Mutating a helical minibinder against a Palleronia Hpt domain protein

The target is an Hpt domain-containing protein from Palleronia, possibly one domain of it, with this sequence: MTGESDLLNLETVALLQREFAPAVLAELVDLFAVEAAPILAQIDSGHDPSAADFHSLRGAALALGLTGVAAAAQSCEERIAAGRPAQMGRLRGLIDRSVAALCDRIGADQTRKSASVSSSVMSR

The starting design is a minibinder of 88 residues: VSIARIMAIIIRAVLEVYEEMAENGNDEKGYFEFLRVVFEVLALGPEDFSEEDVEFIFEFALSLFDFLRRLVRRRKRRRRRRRRRRRR

The site is mostly helical. Target Leu15, Leu16, Val24, Leu28, Leu31, Leu62, Ala63 and the loop residue Phe20 offer a nonpolar surface, and the charged residues around it include Glu19, Glu27, Asp30, Glu35 and Arg58. The binder meets this site with its first and third helices. All structures and effects here come from computation, with outcomes judged by interface scores and none measured by experiment. Each trial mutates the binder and is compared with the working design, the best one found up to that point.

Trial 1 combines Glu59→Trp, Phe60→Ile, Phe67→Gln and Arg70→Tyr. Glu59 and Arg70 form salt bridges with target Arg58 and Glu35, Phe60 rests on target Thr12 and Ala63, and Phe67 lies among target Leu28, Leu31, Phe32, Ala60, Ala63 and Leu64. The variant is far inferior by the score, and no reliable complex is predicted. Losing two charge pairs while placing a polar amide in a nonpolar pocket is a plausible cause.

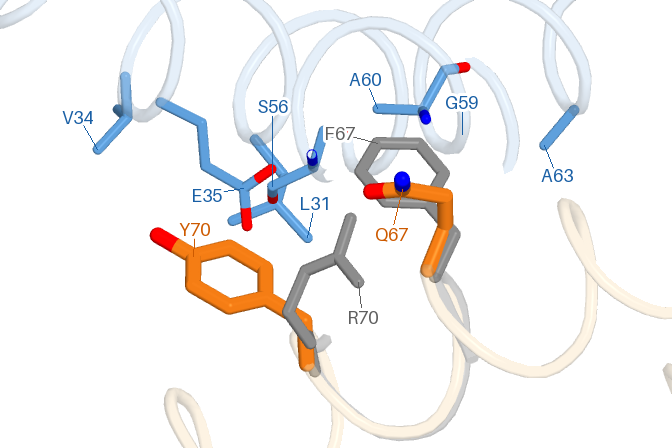
Phe67→Gln and Arg70→Tyr are overlaid on the earlier pose near target Leu31, Glu35 and Ala60, with old side chains gray, new ones orange and target residues blue. These views use one predicted model apiece and draw its polar contacts as dashes; the text counts only contacts that most of the models share.

Trial 2 makes Glu59→Val, Leu64→Tyr, Leu71→Tyr and Arg75→Gln. Glu59 and Arg75 pair with target Arg58 and Glu27, Leu64 touches target Phe20 and Ala63, and Leu71 lies along target Glu27, Leu28 and Leu31. By the score, the result is inferior. Tyr64 keeps the old partners, and Tyr71 and Gln75 both hydrogen-bond to target Glu27, but Val59 only grazes the target. The new hydrogen bonds may not repay the loss of two salt bridges and some packing elsewhere.

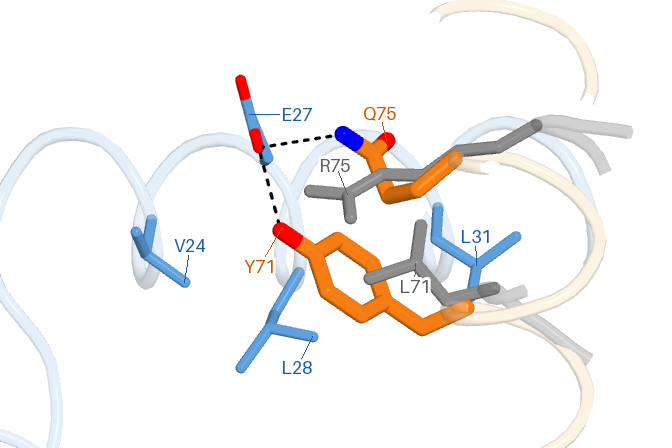
Leu71→Tyr and Arg75→Gln are shown with target Val24, Glu27, Leu28 and Leu31.

Trial 3 introduces Glu59→Trp, Ser63→Trp, Phe67→Trp and Leu71→Met. The original residues line the third helix, facing target Arg58, target Gly59 and Leu62, the pocket around target Ala60, and target Leu28, respectively. The score ranks this variant far inferior, and its placement on the target is uncertain. Three tryptophans on one helical face probably demand more room than the surface offers.

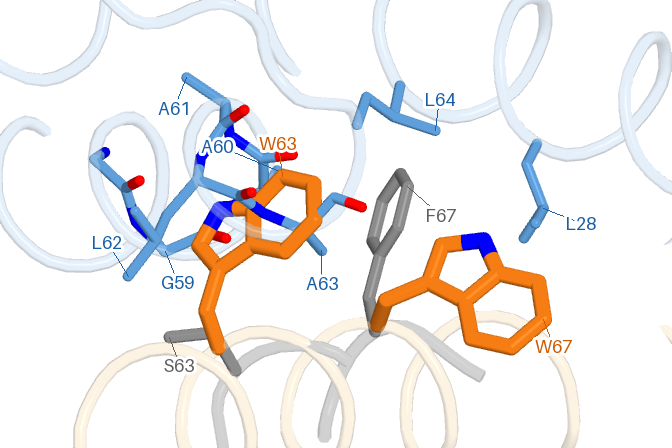
Phe67→Trp and Ser63→Trp are overlaid on the earlier pose beside target Leu28, Gly59, Ala60 and Ala63.

Trial 4 tests Arg12→His, Phe67→Val, Arg70→Phe and Arg74→Lys. The three arginines form salt bridges with target Glu19, Glu35 and Asp30, in that order, and Phe67 fills the nonpolar pocket. This design is also far inferior and has no dependable binding mode. Removing or altering three charge pairs at once may be responsible, and the effect of the valine cannot be separated from theirs.

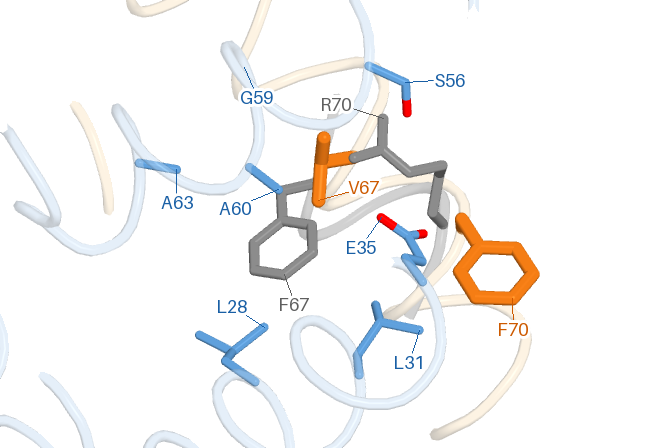
Phe67→Val and Arg70→Phe are overlaid on the earlier pose near target Leu28, Leu31, Glu35 and Ala60.

Trial 5 is the single mutation Ala8→Phe, at a first-helix position that only brushes target Leu15 and Glu19. It proves far inferior by the score, and the model cannot place the binder with confidence. A light contact need not mean spare room, and the ring probably crowds the facing target helix.

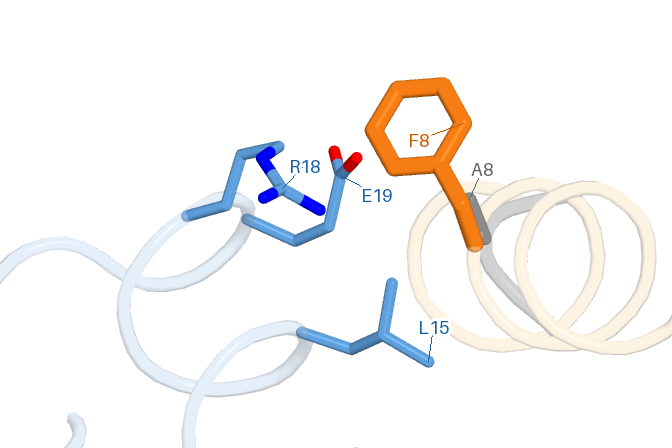
Ala8→Phe is overlaid on the earlier pose beside target Leu15, Arg18 and Glu19.

Trial 6 makes Ala8→Asn at the same spot beside target Leu15 and Glu19. The score is essentially unchanged, so the alanine stays. Asn8 settles against target Leu15, suggesting that the gap admits a modest side chain without rewarding it.

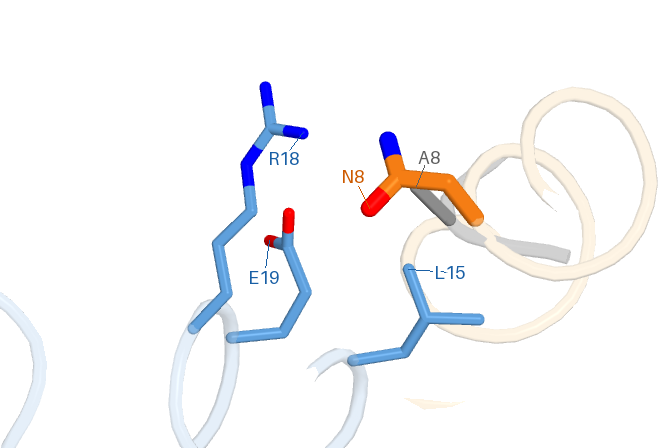
Ala8→Asn is shown with target Leu15, Arg18 and Glu19.

Trial 7 brings together Met7→Pro, Ile11→Tyr, Phe60→Tyr and Arg75→His. Met7 and Ile11 share target Leu15, and Ile11 also reaches target Glu19 and Phe20. Phe60 covers target Thr12 and Ala63, while Arg75 pairs with target Glu27. The combination is far inferior, with no trustworthy complex. Proline lacks the backbone NH that a helix uses for hydrogen bonding and could distort the first helix, although the other mutations may contribute.

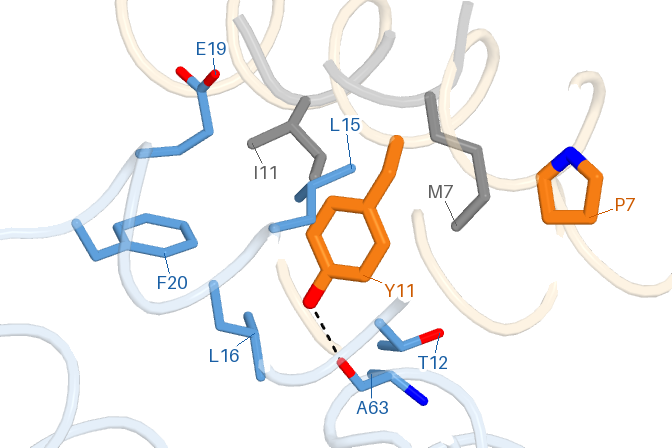
Ile11→Tyr and Met7→Pro are shown with target Thr12, Leu15, Leu16, Glu19 and Phe20.

Trial 8 makes Ala4→Asn, where the alanine just reaches target Leu15. The two designs are comparable by the score, and the mutation is not kept. Asn4 skims target Glu11 and Leu15, so this position appears to lie at the rim of the interface.

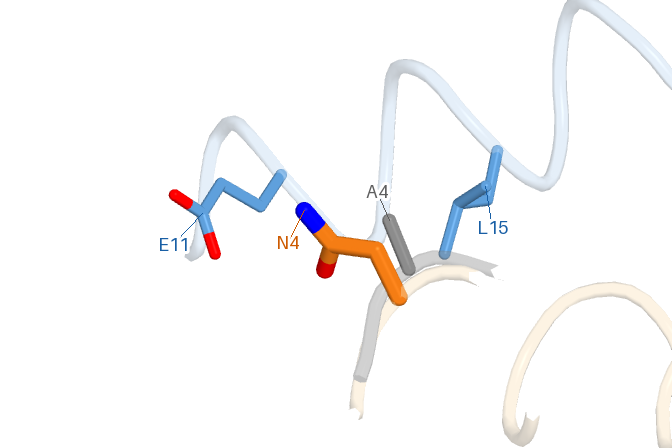
Ala4→Asn is shown with target Glu11 and Leu15.

Trial 9 combines Arg12→Phe, Leu64→Ile, Arg70→Tyr and Leu71→Glu. The arginines pair with target Glu19 and Glu35, Leu64 meets target Phe20 and Ala63, and Leu71 contacts target Glu27, Leu28 and Leu31. The outcome is far inferior by the score, and no clear docking emerges. Trading two positive charges for rings and adding a carboxylate near target Glu27 probably suits this acidic surface poorly.

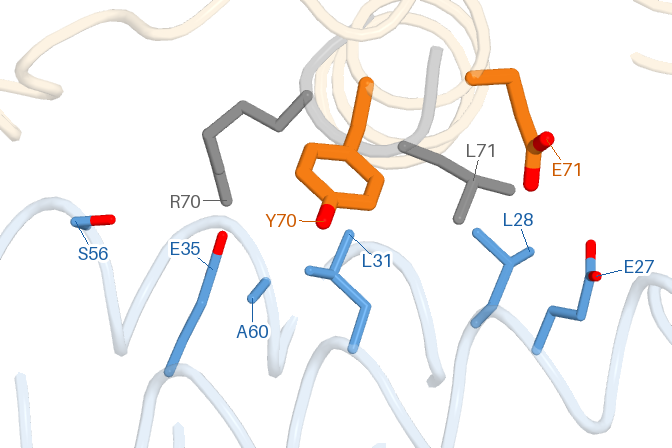
Arg70→Tyr and Leu71→Glu are overlaid on the earlier pose near target Glu27, Leu28, Leu31 and Glu35.

Trial 10 changes binder Leu15→Arg, where the leucine rests against target Glu19 and Phe20. This variant is superior by the score and becomes the working design. Arg15 retains both contacts and adds a salt bridge to target Glu19 and a hydrogen bond to its backbone. Arginine likely suits this mixed patch because its hydrocarbon stem can pack while its charged tip bonds. Nearby, binder Tyr18 gains target Phe20, Ile11 trades that ring for target Leu16, and Met7 loosens from target Leu15. Binder Arg12 now lies close to the like-charged target Arg18.

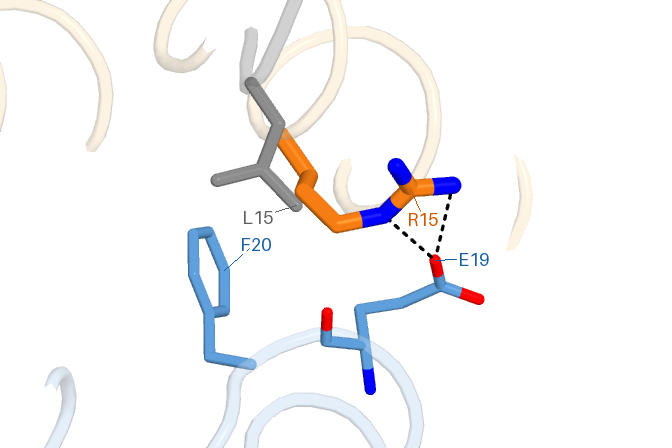
Binder Leu15→Arg is shown with target Glu19 and Phe20.

Trial 11 makes Arg12→Ala, Arg15→Tyr, Phe60→Arg and Phe67→Tyr. Both arginines pair with target Glu19, Phe60 lies on target Thr12, Leu62 and Ala63, and Phe67 occupies the pocket by target Leu28. The score finds the variant inferior. Tyr67 keeps the pocket contacts and hydrogen-bonds to the backbone of target Leu28 and Phe32, while Tyr15 bonds to the backbone of target Ala21 and Arg60 to target Thr12. These gains may be outweighed by the loss of both salt bridges to target Glu19 and of the packing at binder position 60.

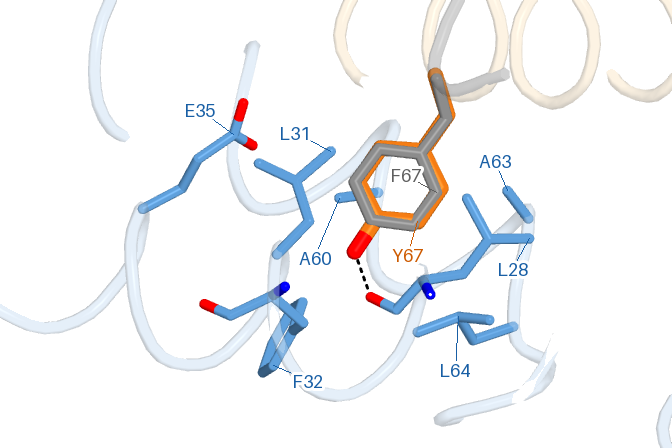
Phe67→Tyr is shown among target Leu28, Leu31, Phe32, Ala60, Ala63 and Leu64.

Trial 12 tests Arg12→Ala, Arg15→Ile, Ser63→Thr and Leu64→Phe. The arginines again start out paired with target Glu19. Ser63 sits over target Gly59, and Leu64 now touches target Leu16 and Ala63. This set is far inferior by the score. Ile15 still meets target Glu19 and Phe20, Thr63 stays on target Gly59, and Phe64 exchanges target Leu16 for Phe20, from which binder Tyr18 withdraws. Again target Glu19 loses both charged partners, a likely part of the decline.

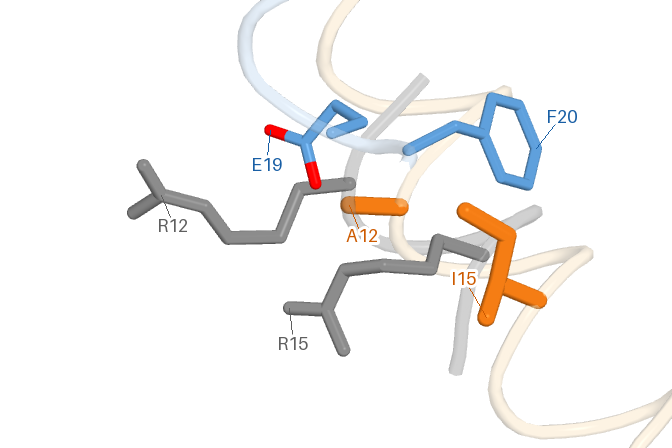
Arg15→Ile and Arg12→Ala are shown with target Glu19 and Phe20.

Trial 13 makes only Leu68→Gln, replacing a side chain that lies against target Phe20 and Leu28. By the score it is inferior to the working design. Gln68 touches the same two residues, but binder Tyr18 loses target Phe20 and Val24. An amide between nonpolar groups probably gives up water without finding a bonding partner, so keeping the same neighbors does not ensure an equally good fit.

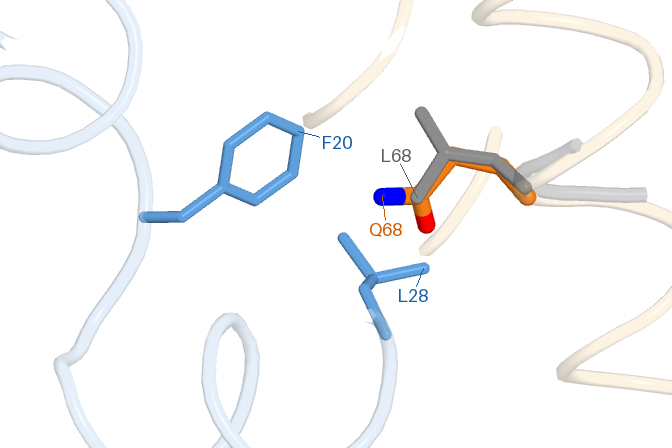
Leu68→Gln is shown with target Phe20 and Leu28.

Trial 14 makes Ser63→Asn, opposite target Gly59. The score shows no appreciable difference, and the serine is retained. Asn63 keeps the same contact and adds nothing, suggesting that either small polar residue will serve.

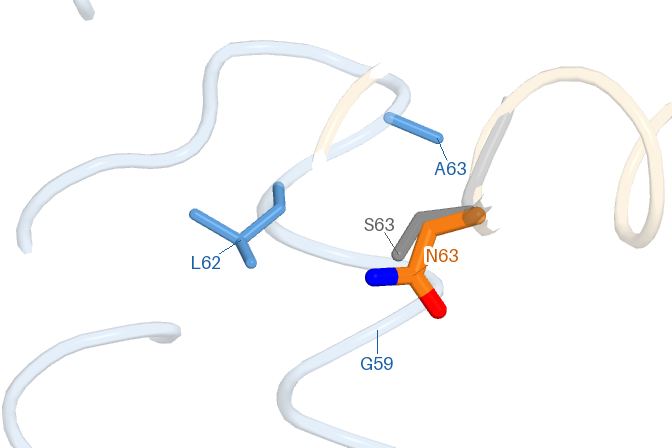
Ser63→Asn is shown with target Gly59, Leu62 and Ala63.

Trial 15 makes Ala4→Leu, where the alanine lightly touches target Glu11 and Leu15. The variant scores about level with the working design and is set aside. Leu4 makes firmer contact with target Glu11, while binder Leu71 loses target Leu31. Extra packing at this rim seems to count for little.

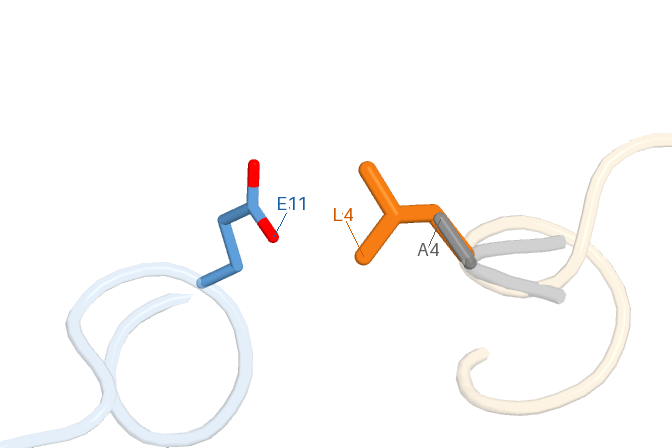
Ala4→Leu is shown with target Glu11.

Trial 16 combines Ala4→Arg, Met7→Ser, Arg12→Gly and Leu68→Lys. Ala4 and Met7 make only glancing contacts around target Leu15, Arg12 pairs with target Glu19, and Leu68 meets target Phe20 and Leu28. The result is far inferior, and the predicted complex is unreliable. A charge at position 68 probably fits poorly, in line with the glutamine result, and the lost salt bridge may add to the cost.

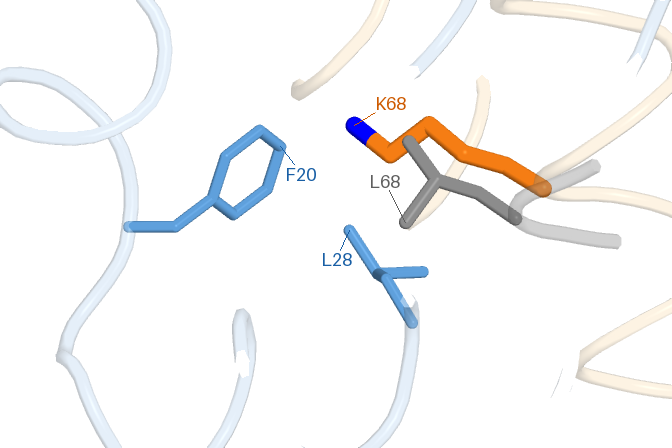
Leu68→Lys is shown with target Phe20 and Leu28.

Trial 17 introduces Ala4→Leu, Ala8→Gly, Phe60→Tyr and Phe67→Val. Ala4 grazes target Glu11 and Leu15, and Ala8 now rests on target Leu15. Phe60 covers target Thr12, Leu62 and Ala63, and Phe67 fills the pocket by target Leu28 and Ala60. The score ranks this variant superior, and all four mutations enter the working design. Tyr60 preserves the ring's contacts and adds a hydrogen bond to the backbone of target Ala63. Leu4 meets target Glu11, Gly8 has only slight contact with target Leu15, and Val67 keeps just target Leu28 and Ala60.

The hydrogen bond may help, and smaller residues at positions 8 and 67 might let the helices seat better, but the contacts do not settle the cause. Leu4 alone was neutral, and Val67 and Tyr60 each appeared in a far inferior variant, in trials 4 and 7. A mutation cannot be judged from the fate of its group.

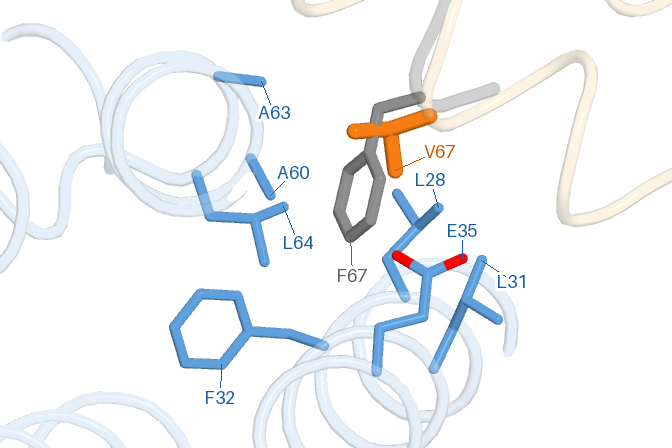
Phe67→Val is shown among target Leu28, Leu31, Phe32, Ala60, Ala63 and Leu64.

Trial 18 makes Val17→Ala at a first-helix position with no consistent target contact. The score is practically the same, and the valine remains. Ala17 also stays clear of the target, which probably explains the indifference, although binder Tyr18 loses target Phe20 and Val67 loses target Leu28.

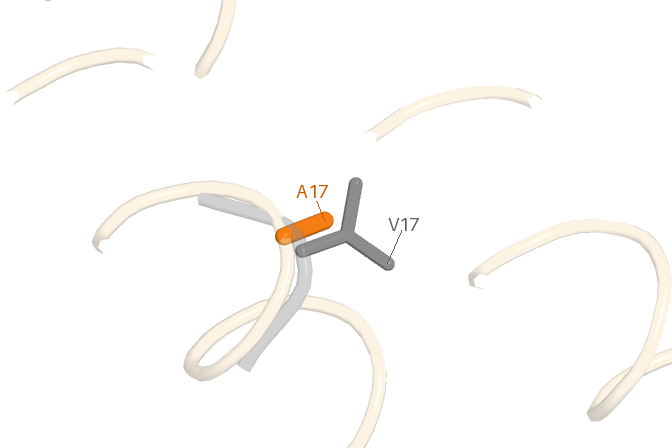
Val17→Ala is shown with no target residue near enough to draw.

Trial 19 tests Leu4→Glu, Arg12→Gln, Tyr60→Phe and Leu71→Thr. Leu4 touches target Glu11, Arg12 pairs with target Glu19, Tyr60 bonds to the backbone of target Ala63, and Leu71 lies on target Glu27 and Leu28. The variant is far inferior by the score. Glu4 loses target Glu11, perhaps through repulsion, and Gln12 gives up the salt bridge. Phe60 loses the hydrogen bond and target Leu62, and Thr71 no longer reaches target Leu28. These losses probably act together.

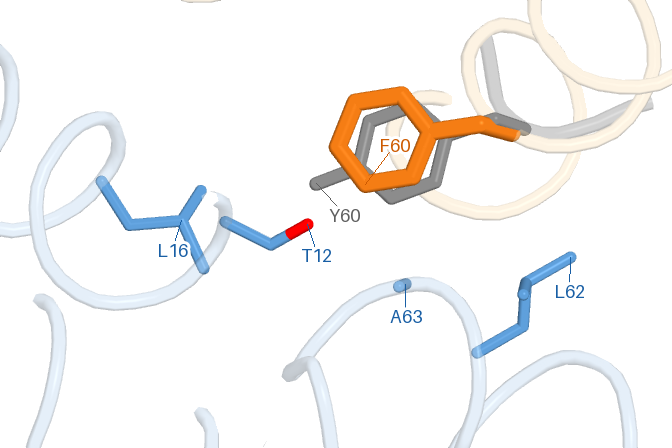
Tyr60→Phe is shown with target Thr12, Leu16, Leu62 and Ala63.

The best design overall is that of trial 17, carrying Ala4→Leu, Ala8→Gly, Leu15→Arg, Phe60→Tyr and Phe67→Val. It is far superior to the start by the score, and its interface is predicted with confidence. Its sequence is: VSILRIMGIIIRAVREVYEEMAENGNDEKGYFEFLRVVFEVLALGPEDFSEEDVEFIFEYALSLFDVLRRLVRRRKRRRRRRRRRRRR

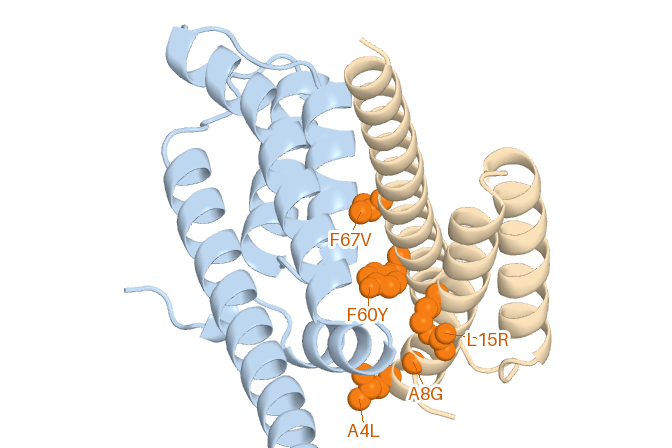
The whole final complex shows the target in pale blue and the binder in pale orange, with side chains that differ from the start as orange spheres.

The predictions favor a nonpolar center bordered by complementary charges. Binder Ile11, Tyr18, Phe56, Leu64, Leu68 and Leu71 cover target Leu15, Leu16, Phe20, Val24, Leu28, Leu62 and Ala63, and the case for a nonpolar side chain is clearest at binder position 68. The best design also has a tyrosine at 60 that both packs and hydrogen-bonds, and a valine at 67, though neither was tested alone. At the border, arginine at binder position 15, facing target Glu19 and Phe20, is the one gain isolated by a single mutation. Binder Arg12, Arg70, Arg74 and Arg75 pair with target Glu19, Glu35, Asp30 and Glu27, and binder Glu59 with target Arg58. Every variant that replaced one of these five was inferior, always with other mutations present.

The predictions also favor small residues at binder positions 8 and 63, while positions 4 and 17 tolerate some change. They argue against a bulky ring at position 8 and a polar or charged residue at 68. Less directly, they argue against proline in the first helix, crowded tryptophans on the third, and negative charges facing the target's glutamates.